Side-chain replacements in a minibinder against a Bacteroidota thioesterase

The target is a thioesterase from Bacteroidota, possibly just one domain of it. Its site spans a helical surface, neighboring strands and nearby loops.

Target sequence: MKEFTSNITVQPEHIDYLQHVNNIQYVSWVQDIAIAHWEDAVTPTINKNYFWVLLEHHITYKKPGFLNDVIEVKTYIKENSGVTSKRIVEFYNKKTQTLLASSITTWCLFNQITKKPNRITPEIMNCFK

Starting binder, 63 residues: SPKIISWMGLETKEEFREAIELAIEELKNGDIDFDSEEEREAFENFVRDAQSADGVEFRNPKR

Here is the predicted structure of the unmutated complex.
């Protein structure tokens, strides 16, 4: 499965009163990179015809992030099964390569017209190979 | 262009609620094409949580 990577420089708005990246902020970044990866991987037609619903999010916080850290965010699709897709997102301190947090999300594919769950198509699967 | 992994293409609460209500109906009718019990359980847990959320008609699971 194709890996997608982006970098985030930690800004003051990301920091809580303990001077660490807020745990809620990682949840937002998971969604951001998942959207970026999908938009990079698929055609405008596919993007228009489908939407995803987040079913489940498991996130583990391992090490704190700090102001001005550059976080390397990596994501890939772990598994497609029926109507669902499992995505891995990992957050690394770019300088030290320390794992800061990791996430597994489970998403359900929906048809944009019928608004109902839709089996993940071979065409969609092939976008991530 | 539209966002792709979230409630993408669903920019209103009403669209989201409609999709959830249809998904619940399909789950009850056995119409969702799951490949595994793990997949079904994830969907069922989501439905249970969504039914307790504001903006979706809440049904007591014990009824």

All structures and binding effects here are model predictions, not experimental findings. Replacements are always in the binder, and each variant is compared with the parent, meaning the best design so far.

1. The first variant combines D35Y and A42L. Loop residue D35 contacts target S81, hydrogen-bonds to the G82 backbone and salt-bridges to R119, while A42, in helix 2, grazes target L55, E56 and T106. The pair weakens predicted affinity. The model cannot place this variant reliably, though losing the charge pair or crowding the helix could explain the drop.

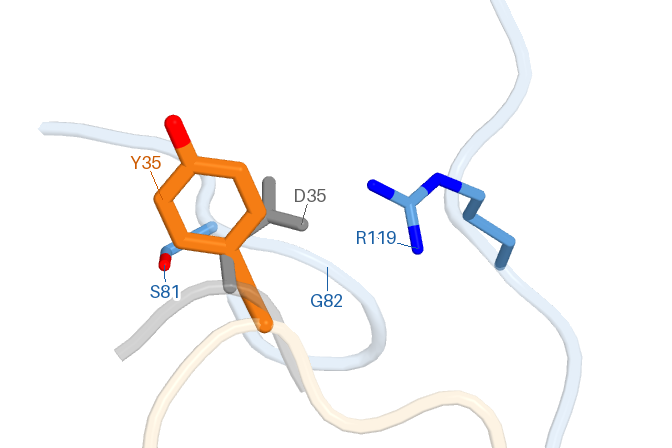
D35Y beside target S81, G82 and R119, with the old side chain gray, the new one orange and target residues blue. These views use one predicted model apiece and draw its polar contacts as dashes; the description keeps to bonds found in a majority of the models.

2. E15M and A23R both fall in helix 1, where E15 brushes target K115 and A23 rests against target F110 and P117. In silico, they should lower affinity sharply. No dependable complex emerges. I suspect A23R, since a long, charged side chain is a poor match for a snug nonpolar spot.

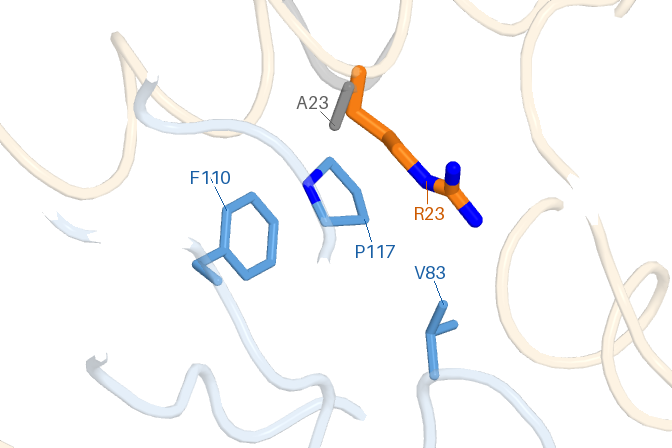
A23R with target V83, F110 and P117.

3. I4L and S6W alter strand 1. I4 has no lasting target contact, and S6 hydrogen-bonds to target Q31. In this binder, they leave predicted binding about the same. L4 stays uninvolved, while W6 lies against target Q31 and L54 and pairs with the L54 backbone. Those gains may simply offset the lost serine bond.

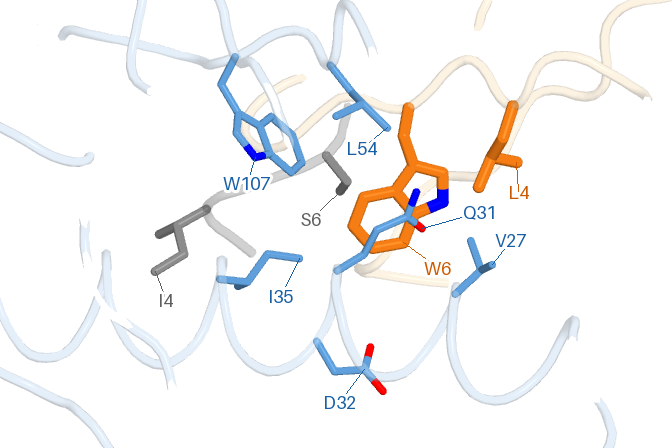
S6W and I4L with target V27, Q31, I35, L54 and W107.

4. Next come M8I, F16N and E18R. M8, in strand 1, contacts target I35 and W52; in helix 1, F16 covers target V53 and E18 has no regular partner. Against the parent, the computed outcome is negative for binding. The docking is uncertain, but a shorter, branched residue at 8 and a polar one at 16 could each cost hydrophobic contact.

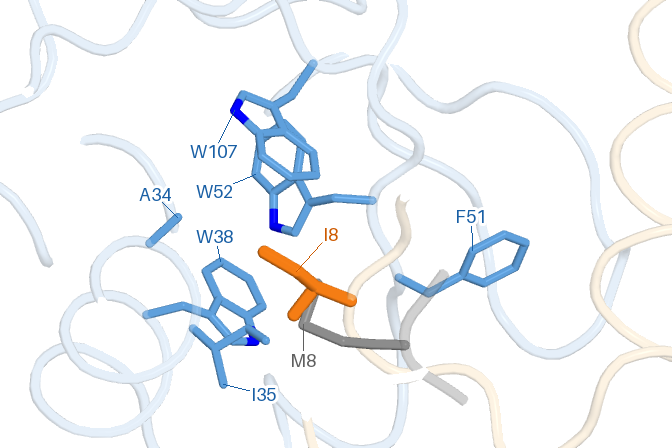
M8I with target I35, W38, W52 and W107.

5. E38N and E39A remove acids from helix 2. E38 salt-bridges to target K86, and E39 lies along the target's G82 to T84 stretch, hydrogen-bonding to the V83 and T84 backbone and the T84 side chain. The binder bearing them is predicted to underperform the parent. Its placement is unresolved, although alanine clearly cannot supply the glutamate's hydrogen bonds.

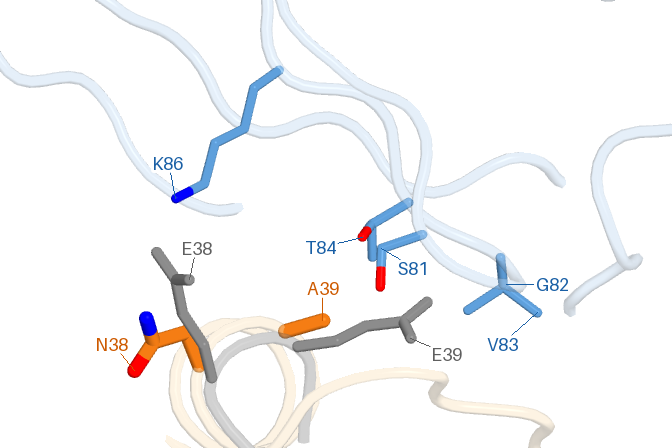
E39A and E38N with target G82, V83, T84 and K86.

6. I4T and I5L change strand 1 residues that make no consistent target contact. Per the model, binding moves neither up nor down to any real degree. The new residues stay clear of the target too, which probably explains the indifference.

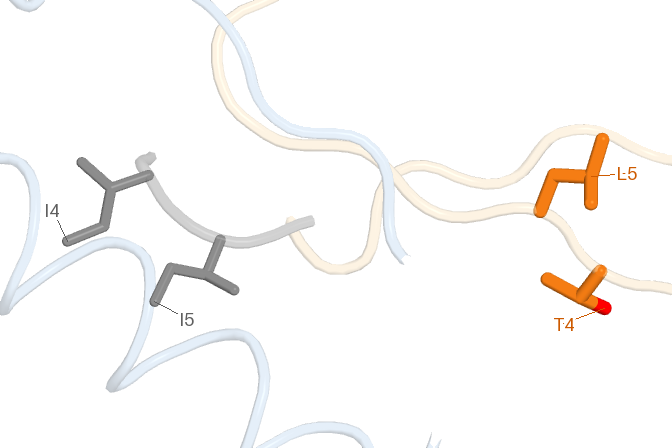
I4T and I5L, with no target residue near enough to draw.

7. I32E and F43K introduce charges. Loop residue I32 touches target V83 and P117, and F43, in helix 2, nestles against target L55, C108 and P117. The pair greatly weakens predicted affinity. There is no trustworthy structure to inspect, but burying charges against this nonpolar patch would mean stripping away their water with little in return.

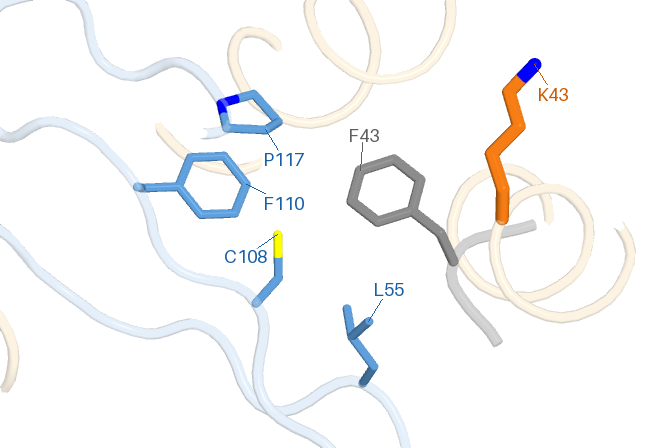
F43K with target L55, C108, F110 and P117.

8. This variant pairs I4M, at a position free of stable target contacts, with E38G, at the salt bridge to target K86. In silico, they should hardly alter affinity. Neither new residue engages the target. The bridge therefore looks dispensable, pointing to E39A as the likelier problem in variant 5.

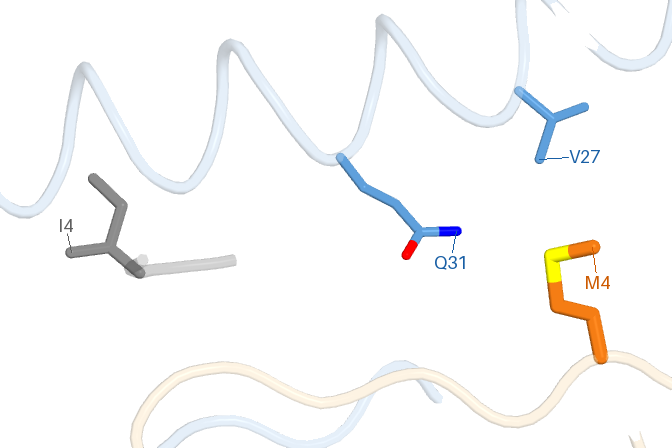
I4M with target V27 and Q31.

9. P2M, I4L and F34Y come together. Neither P2 nor I4 holds on to the target, while loop residue F34 leans on target V83. In this binder, the set reduces predicted binding. No clear binding mode appears, and the old contacts explain little. Since I4L was tolerated in variant 3, the other replacements are more suspect.

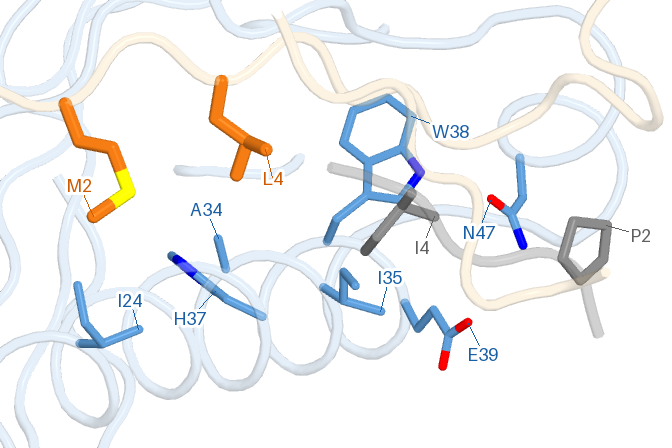
I4L and P2M, with target residues including I24, I35, W38 and E39.

10. The replacements here are S6A, M8Y and F46N. S6 bonds to target Q31, M8 sits against target I35 and W52, and F46, in helix 2, covers target V53 and L55. The computed outcome is strongly positive for binding, and this becomes the parent.

The binder shifts, and the backbones of A6 and Y8 hydrogen-bond to those of target L54 and W52. Y8 contacts target I35, W38, E39 and W52 and hydrogen-bonds to target E39 and N47, so tyrosine seems to suit a hydrophobic pocket with a polar rim. N46 keeps the contact with target L55. Binder I4 now reaches target V27, L54 and H57, while the F34 contact and E38 salt bridge disappear.

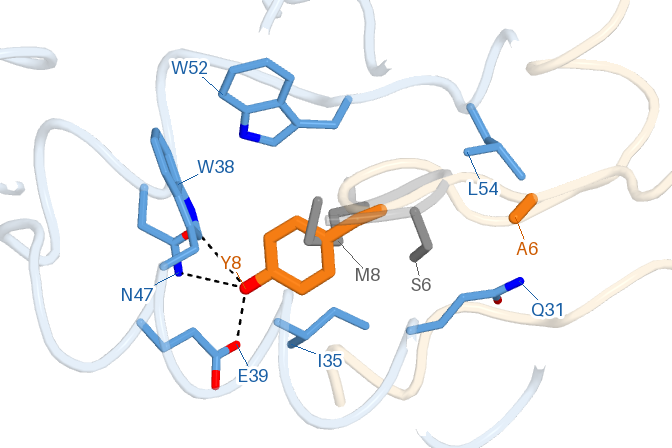
M8Y and S6A with target I35, W38, E39, N47, W52 and L54.

11. A6S and Y8M restore the original strand residues but keep N46. In the parent, A6 lies on target L54 and Y8 fills the pocket by target W38 and W52. The binder bearing them is predicted to underperform the parent. Backbone pairing survives and S6 regains target Q31, but M8, against target A34, I35, W52 and W107, loses the W38 contact and the bonds to E39 and N47. That suggests the tyrosine matters, although position 6 changes too.

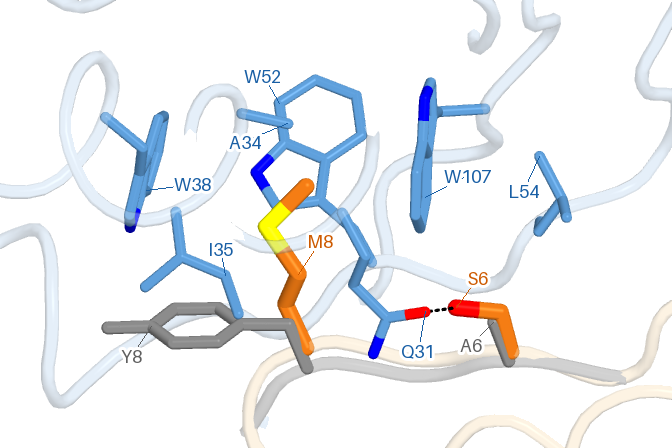
Y8M and A6S with target Q31, I35, W38, W52 and L54.

12. F16D and F58Y change aromatic residues. F16 contacts target V53, and F58, in strand 2, rests on target helix residues I24, V27, S28 and Q31. Per the model, binding moves steeply downward. The variant finds no convincing position. An acid against valine is a plausible cause, echoing the variant with F16N, but the added hydroxyl at 58 could also interfere.

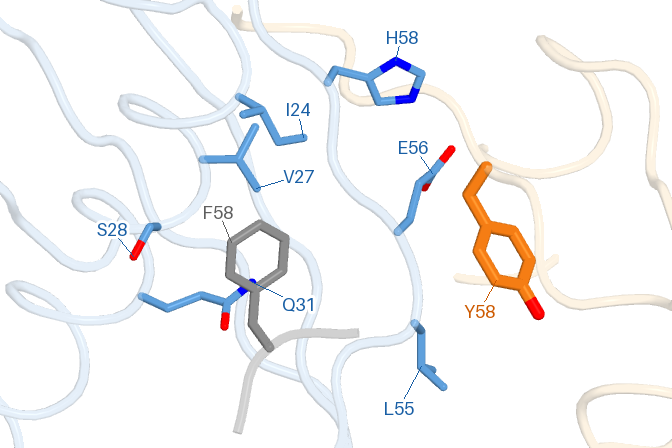
F58Y with target I24, V27, S28 and Q31.

13. N46H accompanies F58I. N46 touches target L55, and F58 lies on the target helix around V27. The pair weakens predicted affinity severely. Without a reliable complex, I can only suggest that isoleucine covers the helix less well than a flat ring, or that histidine fits awkwardly at 46.

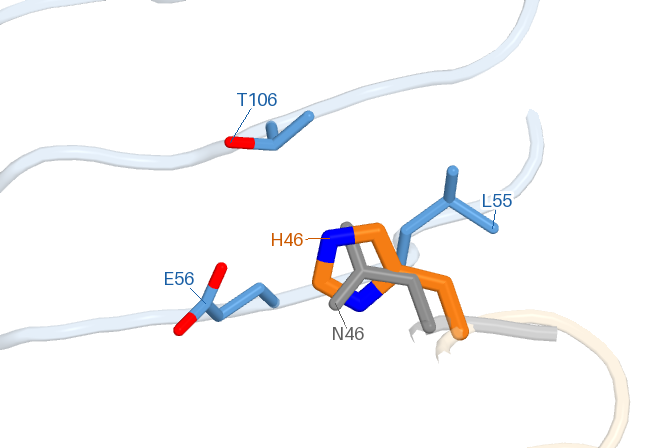
N46H with target L55, E56 and T106.

14. L22F and E26I sit in helix 1, where L22 contacts target K115 and K116, and E26 salt-bridges to target K116. In silico, they should lower affinity substantially. The arrangement is undetermined, but a bulky ring and a branched side chain may fit poorly against this lysine-bearing loop.

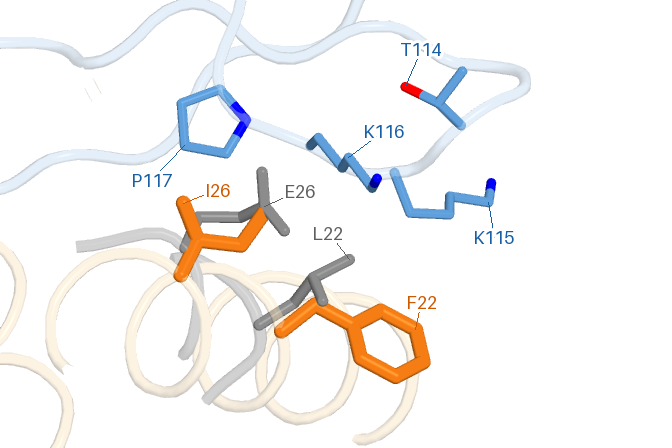
L22F and E26I with target T114, K115, K116 and P117.

15. Now take I4T, Y8L and D35E. I4 contacts target V27, L54 and H57, Y8 occupies its pocket with bonds to target E39 and N47, and D35 engages target G82 and R119. In this binder, they reduce predicted binding drastically. No credible docking results. Leucine lacks tyrosine's reach and hydroxyl, and I4T, harmless earlier, now changes a contacting residue.

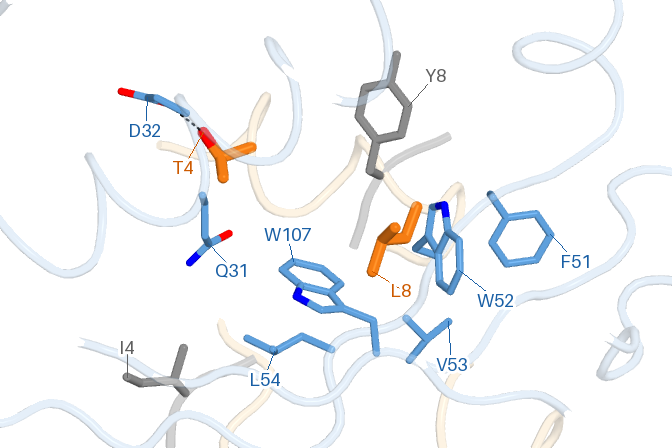
Y8L and I4T with target Q31, W52, L54 and W107.

16. L22N is paired with P61L. L22 lies along target K115 and K116, while P61, in the C-terminal loop, has no persistent contact. The computed outcome is positive for binding, making this the parent.

N22 stays against both lysines and hydrogen-bonds to the backbone of target T114 and K115, and L61 settles on target Q31, I35 and W107. Binder R59 also gains a bond to target S28, while I4 loses some contact. Either an amide satisfying loop backbone or a leucine covering nonpolar surface could account for the gain.

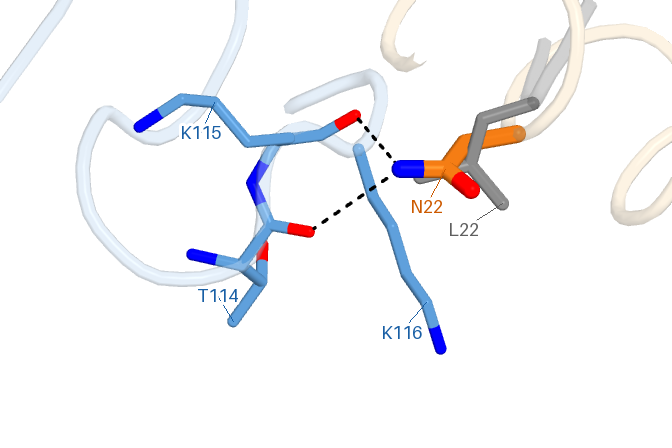
L22N with target T114, K115 and K116.

17. This variant carries D33K, N46F and L61S. Loop residue D33 salt-bridges to target R119, N46 touches target L55 and hydrogen-bonds to E56, and L61 covers target Q31, I35 and W107. The binder bearing them is predicted to underperform the parent by a wide margin.

K33 keeps a backbone bond to target R119 but no salt bridge, F46 contacts target V53 and L55 without the E56 bond, and S61 disengages. Binder A23 and I32 also lose target P117. These losses probably add up.

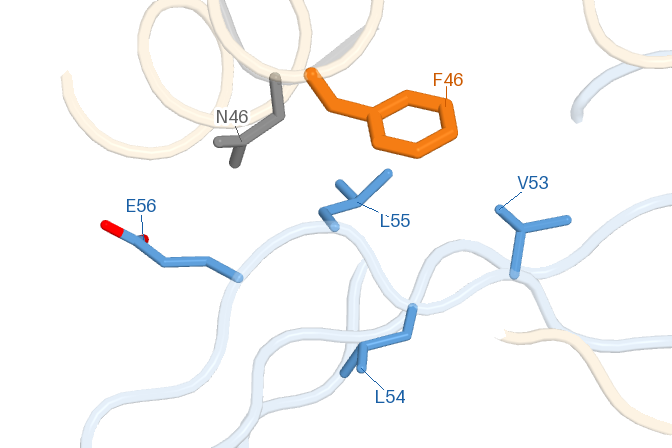
N46F with target V53, L54, L55 and E56.

18. E26M and D33E alter the residues salt-bridged to target K116 and R119, respectively. Per the model, binding moves upward, and both are kept.

M26 lies against target K116 and P117, while E33 only skims target G82. Both bridges vanish, as does the one from binder D35 to target R119, and binder E39 comes close to the like-charged target E79. The contacts explain the gain only partly: flexible methionine may cover lysine's aliphatic stem and the proline well enough to outweigh exposed charge pairs.

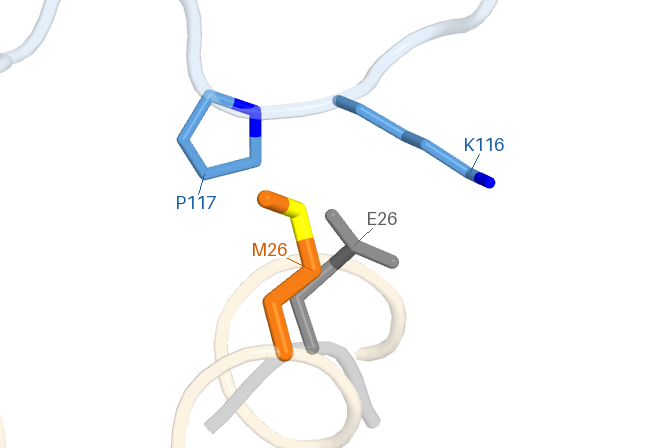
E26M with target K116 and P117.

Variant 18 is the best overall, carrying S6A, M8Y, L22N, E26M, D33E, F46N and P61L. It is predicted to bind far better than the starting design, and its interface is modelled with confidence.

Final sequence: SPKIIAWYGLETKEEFREAIENAIEMLKNGDIEFDSEEEREAFENNVRDAQSADGVEFRNLKR

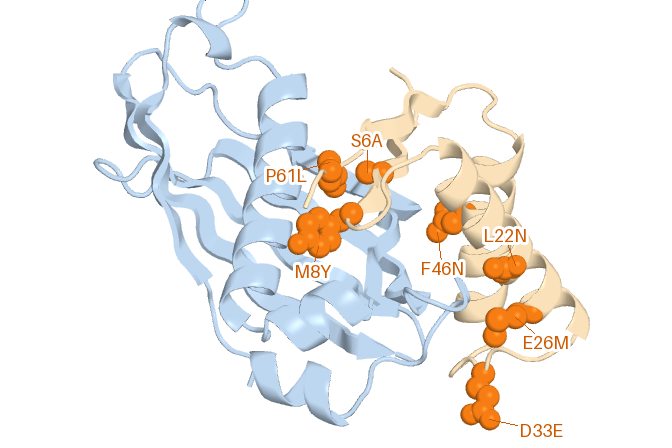
The final complex, with the target pale blue, the binder pale orange and side chains that differ from the start as orange spheres.

So what does this target want? With the caveat that replacements came in groups, the predictions favor a binder strand paired with target W52 and L54, with tyrosine at binder position 8 reaching target W38, E39 and N47. They favor nonpolar coverage from F16 on target V53, a small A23 on F110 and P117, I32 and F43 around V83 and L55, and L61 on I35 and W107. At the edges, they favor asparagine at 22 for the target loop backbone, asparagine at 46 for target E56, and methionine at 26 beside target K116 and P117.

They disfavor charges at binder positions 16, 23, 32 and 43, aliphatic residues at 8, and a bulky ring at 22. F58 is safest left alone, although it is not among the final contacts. Salt bridges to target K86, K116 and R119 appear expendable, so the predictions favor close nonpolar fit and well-placed hydrogen bonds over preserving those charge pairs.